# Reading the interface between a minibinder and a tetratricopeptide repeat protein

A tyrosine on one helix marked the binding site of this target, a tetratricopeptide repeat protein from Pseudomonas. It offered a broad ring for packing and a hydroxyl for hydrogen bonding, amid a mixture of charged and nonpolar side chains.

Target sequence: MRFLLVLLVAGSMVGCTRWSMNHHLNSAYRAYDQGNCEAVMLELSEVDRESRNRPYIWPQTAMMRGLCLERTKFYLDAGQTYQWIINEFPKSEWAYRAKARIETLRILKFIPGPANNQAITTLPGTI

Starting minibinder, 65 residues: MSEEEKERRKELAMELQEIFDRIEMGFYRAMRKASGEERKELFEQYEEATEIFLAILRAIQEEAQ

The predicted pose of the binder on its target:
Amino acid sequence: MRFLLVLLVAGSMVGCTRWSMNHHLNSAYRAYDQGNCEAVMLELSEVDRESRNRPYIWPQTAMMRGLCLERTKFYLDAGQTYQWIINEFPKSEWAYRAKARIETLRILKFIPGPANNQAITTLPGTI
Amino acid sequence: MSEEEKERRKELAMELQEIFDRIEMGFYRAMRKASGEERKELFEQYEEATEIFLAILRAIQEEAQ
């Protein structure tokens, strides 16, 4: 009886934090649609508190931060955020989205990047 | 190419980017509500739309050179 109550309470606590995290994430998307990036950043801070044990959320919150940095014209910071997603989560759908955003910023000359159609990229990490 | 034409092309590219941002957010909203096979199909459509957008954007900016 008592260990069943402990399991139910533990399960409820996990469900409550996941529900709360999703609530704040939904609120961040609504704020973004309204053009309110200050609210986006506040809601994402709440998601961060509730996702420390959920690394699968981190590329999503980073993507939203990057989009807001872009909207507020902090293009270098946005590019750095997108690059972090690519480096840390390279096989995720968020890495595809981040690559597309970086390419857009490069085409528009908001951030530095490889010249036009040359294969300028050398092997990384070599001196 | 003149600096005036480069600026006009950049303004056009910025307008295209704003249009695509609204399209992209439509995909994000749909994919958040979708699951399984439907979500995968939406993501494939999003990838195609993204590649078309990038191709147009490159064409606008490449002709500036």
């Amino acid at each position: 009886m008592r260990f069943l109550l402990v399991l139910l309470v533990a399960g409820s606590m996990v469900g409550c934090t996941r529900w709360s995290m999703n609530h704040h994430l939904n609120s961040a998307y609504r704020a973004y649609d309204q053009g309110n990036c200050e609210a986006v950043m506040l809601e994402l801070s709440e998601v961060d508190r509730e996702s420390r044990n959920r690394p699968y959320i981190w590329p999503q919150t980073a993507m939203m931060r990057g989009l807001c940095l872009e909207r507020t014209k902090f293009y270098l910071d946005a590019g750095q955020t997108y690059q972090w997603i690519i480096n840390e989560f390279p096989k995720s759908e968020w890495a595809y989205r981040a690559k597309a955003r970086i390419e857009t910023l490069r085409i528009l000359k908001f951030i530095p990047g490889p010249a036009n159609n040359q294969a300028i990229t050398t092997l990384p990490g070599t001196i | 190419m003149s600096e005036e034409e480069k600026e006009r092309r950049k303004e056009l590219a910025m307008e295209l980017q704003e249009i695509f941002d609204r399209i992209e957010m439509g995909f994000y909203r749909a994919m958040r509500k979708a699951s399984g096979e439907e979500r995968k199909e939406l993501f494939e459509q999003y990838e195609e739309a993204t590649e078309i957008f990038l191709a147009i954007l490159r064409a606008i900016q490449e002709e500036a050179q």

That tyrosine, the target's Tyr96, lay against the binder's second helix, while the first helix crossed the target's Tyr29 and Tyr32. Each candidate was made from the best design so far, the baseline, and compared with it. All structures and binding outcomes here were predicted by computer, not measured.

## The edge of the interface

The first candidate, Gln65→Arg, came out level with the baseline in the prediction. Neither side chain made a lasting target contact from the binder's final position, so the added charge had no apparent partner.

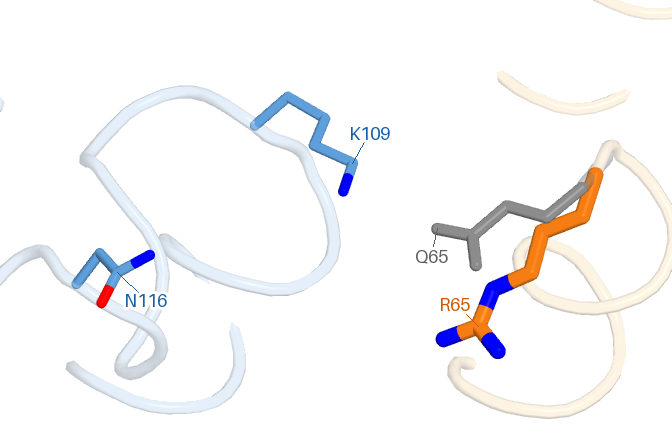
Gln65→Arg is shown with the old side chain in gray, the new one in orange, and the target's Lys109 and Asn116 in blue. These views use one predicted model apiece and draw its polar contacts as dashes; the discussion ignores those that don't recur across predictions.

Met14→Arg, in the first helix, came out behind. Methionine had rested against the target's Phe110, whereas arginine found no steady contact. Losing a flexible, nonpolar partner for that ring probably cost more than was recovered by a new hydrogen bond from binder Tyr28 to target Arg97.

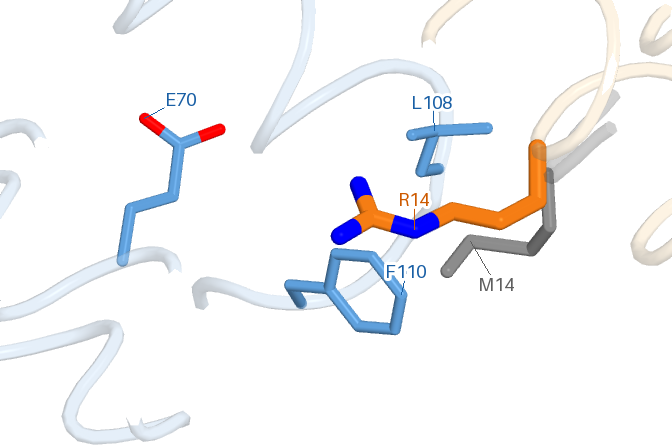
Met14→Arg is shown with the target's Glu70, Leu108 and Phe110.

Arg58→Ala, in the second helix, left the prediction essentially unchanged. Arginine had formed a salt bridge with the target's Glu103 and packed against its Ile107, which alanine only grazed. Salt bridges can be worth little when water competes for both charges, as may have happened here.

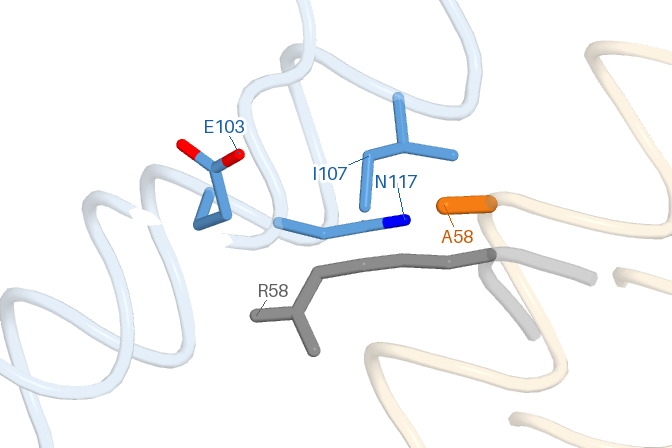
Arg58→Ala is shown with the target's Glu103, Ile107 and Asn117.

## The contact faces of the two helices

Glu47→Pro fell far behind in the prediction. Glutamate had lain against the target's Tyr96 and hydrogen-bonded to it through the binder's backbone, but the mutant could not be placed reliably on the target. Proline lacks an amide hydrogen and restricts the backbone, so it plausibly distorted this contacting stretch of the second helix.

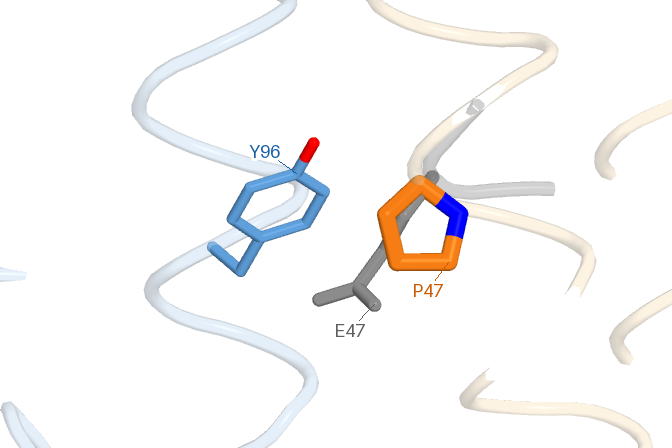
Glu47→Pro is shown with the target's Tyr96.

Arg32→Lys together with Glu47→Pro also came out far behind. Binder Arg32 had hydrogen-bonded to the target's Asn26 and leaned on its Tyr29, and there was no trustworthy arrangement to show what lysine did. Proline alone had already produced a large setback, leaving the lysine's effect unknown.

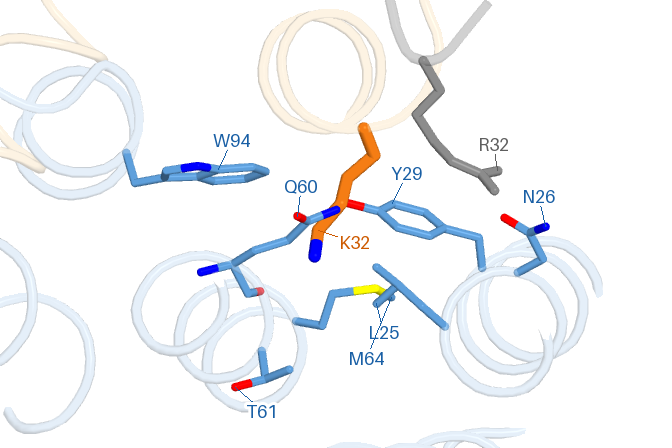
Arg32→Lys, with the candidate laid onto the baseline's pose, is shown among target residues including Leu25, Asn26 and Tyr29.

Pairing Gln17→Val with Arg32→Phe, both in the first helix, made no clear difference. Valine traded glutamine's packing against the target's Thr104 for glancing contacts. Phenylalanine gave up arginine's hydrogen bond but settled against the target's Asn22, Leu25 and Asn26, so gains and losses may have cancelled.

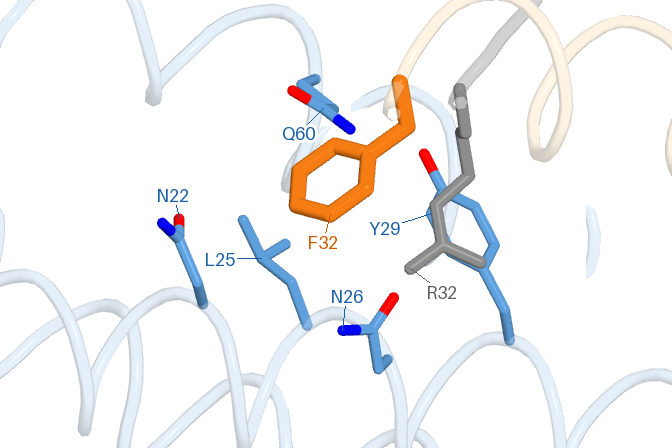
Arg32→Phe is shown with target residues including Asn22, Leu25, Asn26 and Tyr29.

The candidate carrying Thr50→Leu and Leu54→Tyr trailed the baseline by a wide margin. The original second-helix residues had sat against the target's Tyr96 and Glu103, respectively, and the mutant had no dependable modelled position. Larger side chains may have crowded a close fit, although neither mutation was tested alone.

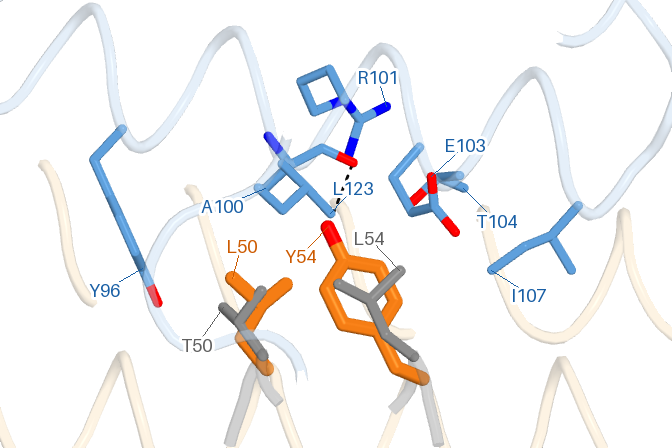
Thr50→Leu and Leu54→Tyr are shown with target residues including Tyr96, Ala100, Glu103 and Thr104.

## The tail and the first helix

With Gln65→Met, the prediction held steady. Methionine, like glutamine and arginine before it, made no persistent contact from the tail, suggesting that this position lay outside the working interface.

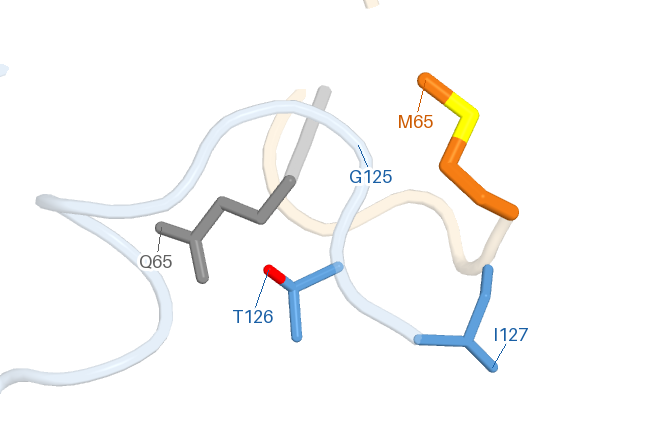
Gln65→Met, with the old binder laid onto the new pose, is shown with the target's Gly125, Thr126 and Ile127.

Met31→Asp combined with Gln65→Asn came out behind. Methionine had only brushed the target's Arg97, while aspartate brought a negative charge close to its Glu93. The tail remained free, and binder Gln17 lost its packing against target Thr104. Charge repulsion was a plausible cause, but the pair did not isolate it.

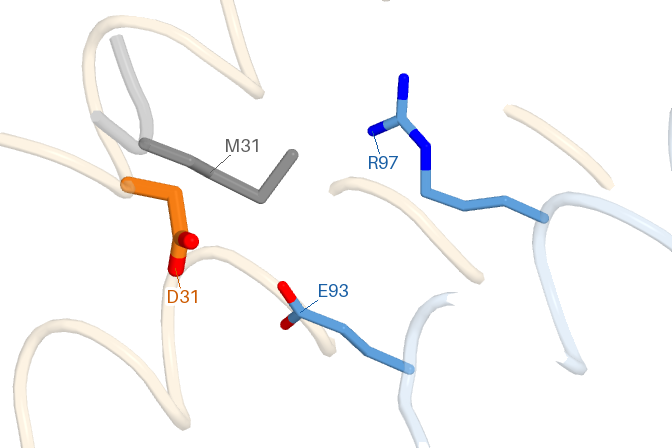
Met31→Asp is shown with the target's Glu93 and Arg97.

Met25→Leu finished about even with the baseline. Methionine had covered the target's Tyr29 and Tyr32, whereas leucine met its Tyr32 and Asp33. Binder Arg29 also gained packing against that aspartate, and binder Gln17 again slipped off target Thr104. Either nonpolar side chain seemed adequate beside these rings.

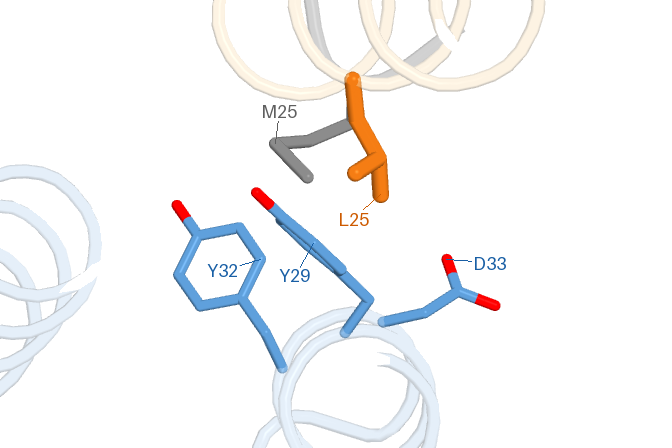
Met25→Leu is shown with the target's Tyr29, Tyr32 and Asp33.

## Along the target helix from Glu93 to Leu108

Glu51→Leu with Gln65→Met came out neither ahead nor behind. Glutamate's hydrogen bond to the target's Tyr96 gave way to faint leucine contacts with that ring and with target Leu123 and Thr126. Methionine merely skimmed the target's Lys109, and binder Gln17 lost its packing.

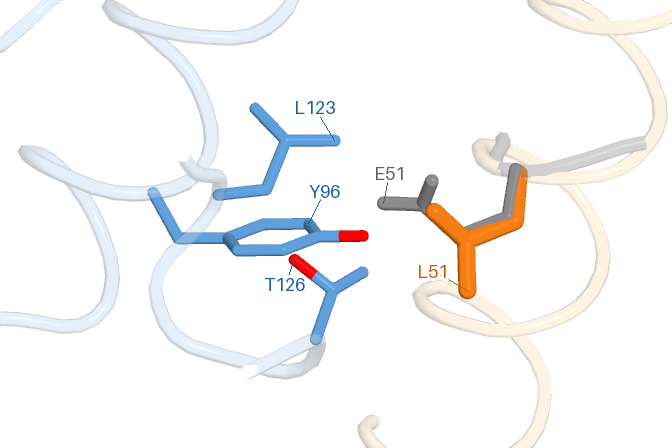
Glu51→Leu is shown with the target's Tyr96, Leu123 and Thr126.

Leu57→Ala put the design behind in the prediction. From the second helix, leucine had nestled among the target's Thr104, Ile107 and Leu108, and alanine scarcely reached the latter two. Binder Gln17 lost its packing too. Although binder Ala13 and Leu16 gained contacts with target Leu108, this largely nonpolar patch appeared to need leucine's bulk.

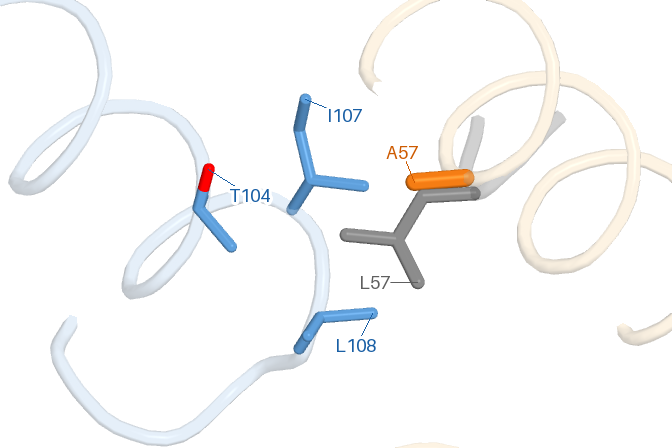
Leu57→Ala is shown with the target's Thr104, Ile107 and Leu108.

The prediction hardly moved for Gln17→Gly. Removing the side chain ended its contact with the target's Thr104, while binder Glu24 gained packing against target Arg97. Together with the earlier valine candidate, this suggested that the glutamine's packing contributed little.

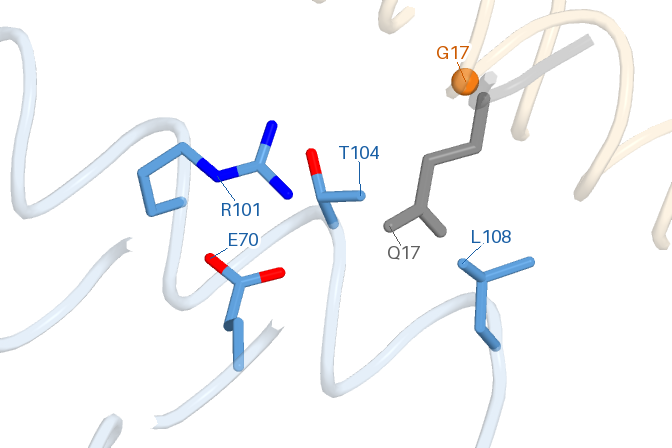
Gln17→Gly is shown with the target's Glu70, Arg101, Thr104 and Leu108.

Glu51→Leu on its own kept pace with the baseline. Leucine lightly touched the target's Tyr96 and Ile120, and binder Gln17 once more lost its packing. Glutamate's hydrogen bond to that tyrosine therefore looked dispensable, with or without a change in the tail.

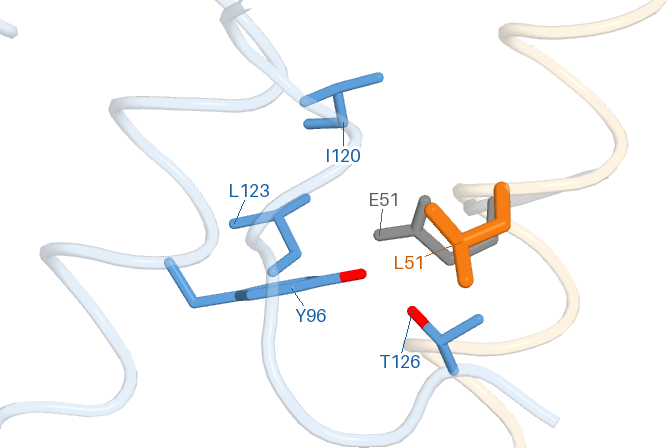
Glu51→Leu is shown with the target's Tyr96, Ile120, Leu123 and Thr126.

Glu47→Tyr also came out level. The new ring still lay against the target's Tyr96, although the backbone hydrogen bond was gone and binder Phe43 no longer packed there. Since losing that bond was tolerated, proline's large setback at position 47 more likely reflected backbone geometry.

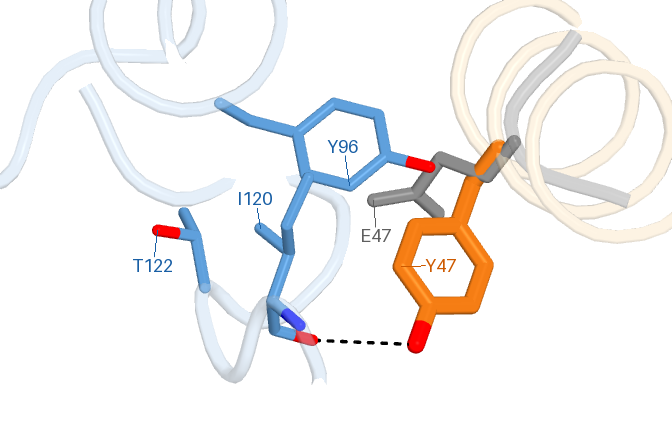
Glu47→Tyr is shown with the target's Tyr96, Ile120 and Thr122.

Phe43→Asn, a turn earlier in the second helix, brought no appreciable change. Phenylalanine had packed against the target's Glu93 and Tyr96. Asparagine kept the former contact and hydrogen-bonded to target Glu93 and Arg97, so polar interactions apparently made up for the ring. No mutation had been kept, and the starting design remained the baseline.

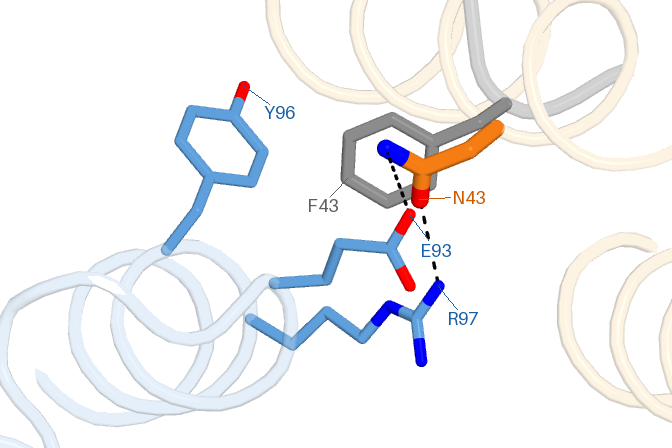
Phe43→Asn is shown with the target's Glu93, Tyr96 and Arg97.

## Around the target's Tyr29 and Arg97

Arg29→Tyr together with Tyr46→Glu came out ahead in the prediction. On the first helix, arginine's salt bridge to the target's Asp33 became a hydrogen bond, and the binder's new Tyr29 packed against the target's own Tyr29. On the second, tyrosine had rested on target Tyr96 and Arg97; glutamate kept the arginine contact and added a salt bridge to it.

Binder Gln17 and Arg32 lost packing along the way. The ring contact, the new charge pair or both could have supplied the advantage, and both mutations passed into the new baseline.

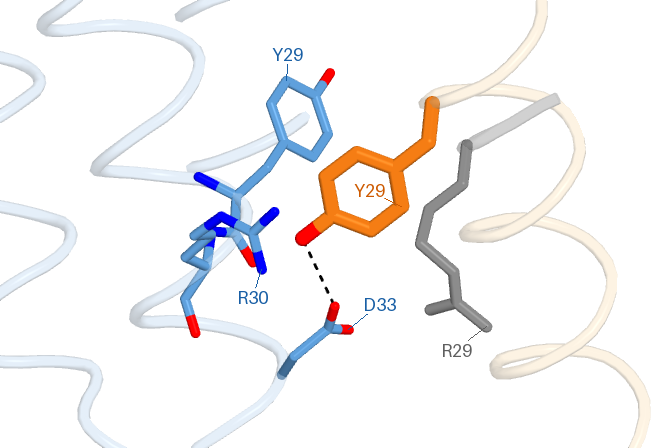
Arg29→Tyr is shown with the target's Tyr29, Arg30 and Asp33.

Against this baseline, Arg22→Pro came out about even and was not kept. Neither residue had a stable target contact, though others shifted: binder Gln17 switched its hydrogen bond from target Glu70 to Arg101, and binder Tyr28 and Arg32 gained packing. The contacts did not explain how the first helix accommodated a proline.

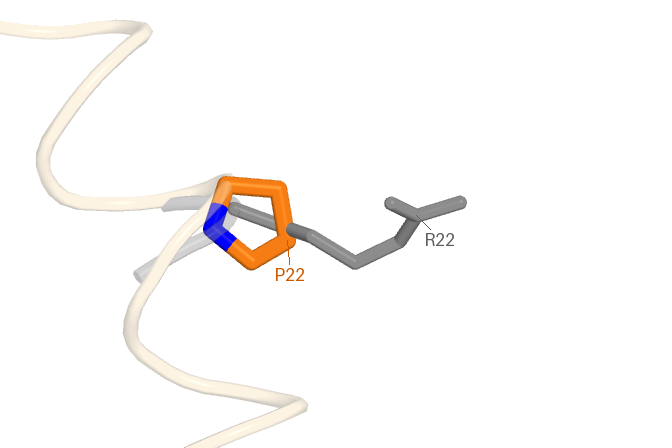
Arg22→Pro is shown with no target residue close enough to be drawn.

Tyr28→Met moved ahead in the prediction and was retained. Tyrosine had packed against the target's Tyr29 and Trp94 and hydrogen-bonded to its Gln60. Methionine lost that bond but kept both ring contacts and also reached target Leu67 and Arg97, suggesting that a flexible chain fitted this pocket better than a rigid ring.

Nearby, binder Glu24 gained packing and a salt bridge with target Arg97, which may also have helped. Binder Gln17 moved its hydrogen bond from target Glu70 to Arg101, and binder Tyr29 lost its bond to target Asp33.

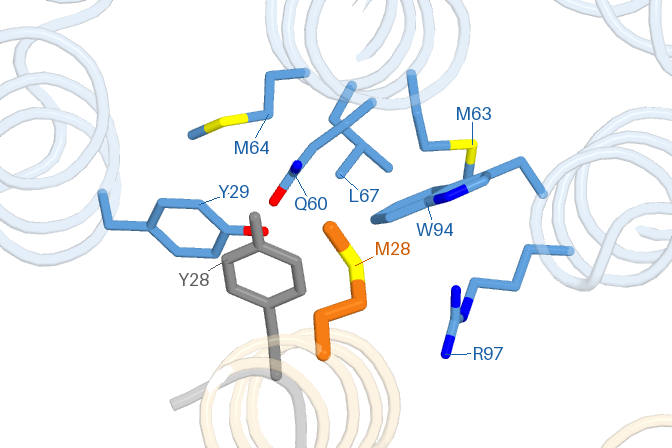
Tyr28→Met is shown with target residues including Tyr29, Gln60, Leu67, Trp94 and Arg97.

## The interface as a whole

The best design carried Tyr28→Met, Arg29→Tyr and Tyr46→Glu. It came out far ahead of the start in the prediction, with a confidently modelled interface.

Final sequence: MSEEEKERRKELAMELQEIFDRIEMGFMYAMRKASGEERKELFEQEEEATEIFLAILRAIQEEAQ

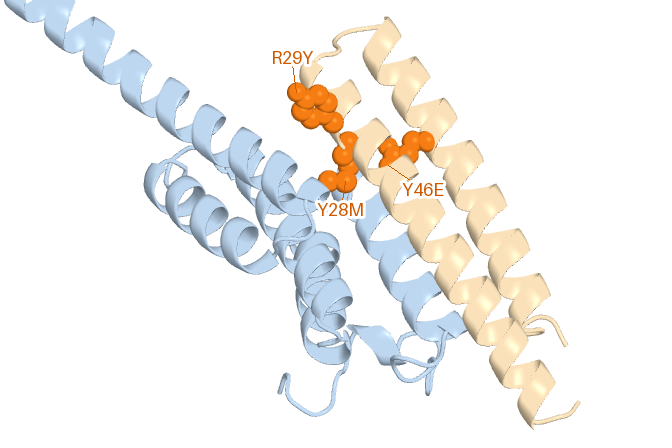
The final complex is shown with the target in pale blue, the binder in pale orange, and the side chains from Tyr28→Met, Arg29→Tyr and Tyr46→Glu as orange spheres.

The predictions favored nonpolar side chains of suitable size and shape: binder Met14 against target Phe110, binder Leu57 against target Ile107 and Leu108, and binder Met28 in the pocket lined by target Tyr29, Leu67, Trp94 and Arg97. They also favored an aromatic residue at binder position 29 together with an acidic one at 46. In the best design, the binder's Glu24 and Glu46 both paired with the target's Arg97.

Binder positions 17, 25, 32, 43, 51, 58 and 65 accepted at least some substitutions with little predicted effect, so a visible contact was not always a necessary one. The predictions argued against arginine at 14, shrinking the side chain at 57, and aspartate at 31 combined with asparagine at 65. Most strongly, they favored preserving the second helix's fit along the target's Tyr96, avoiding proline at 47 and the joint enlargement of positions 50 and 54.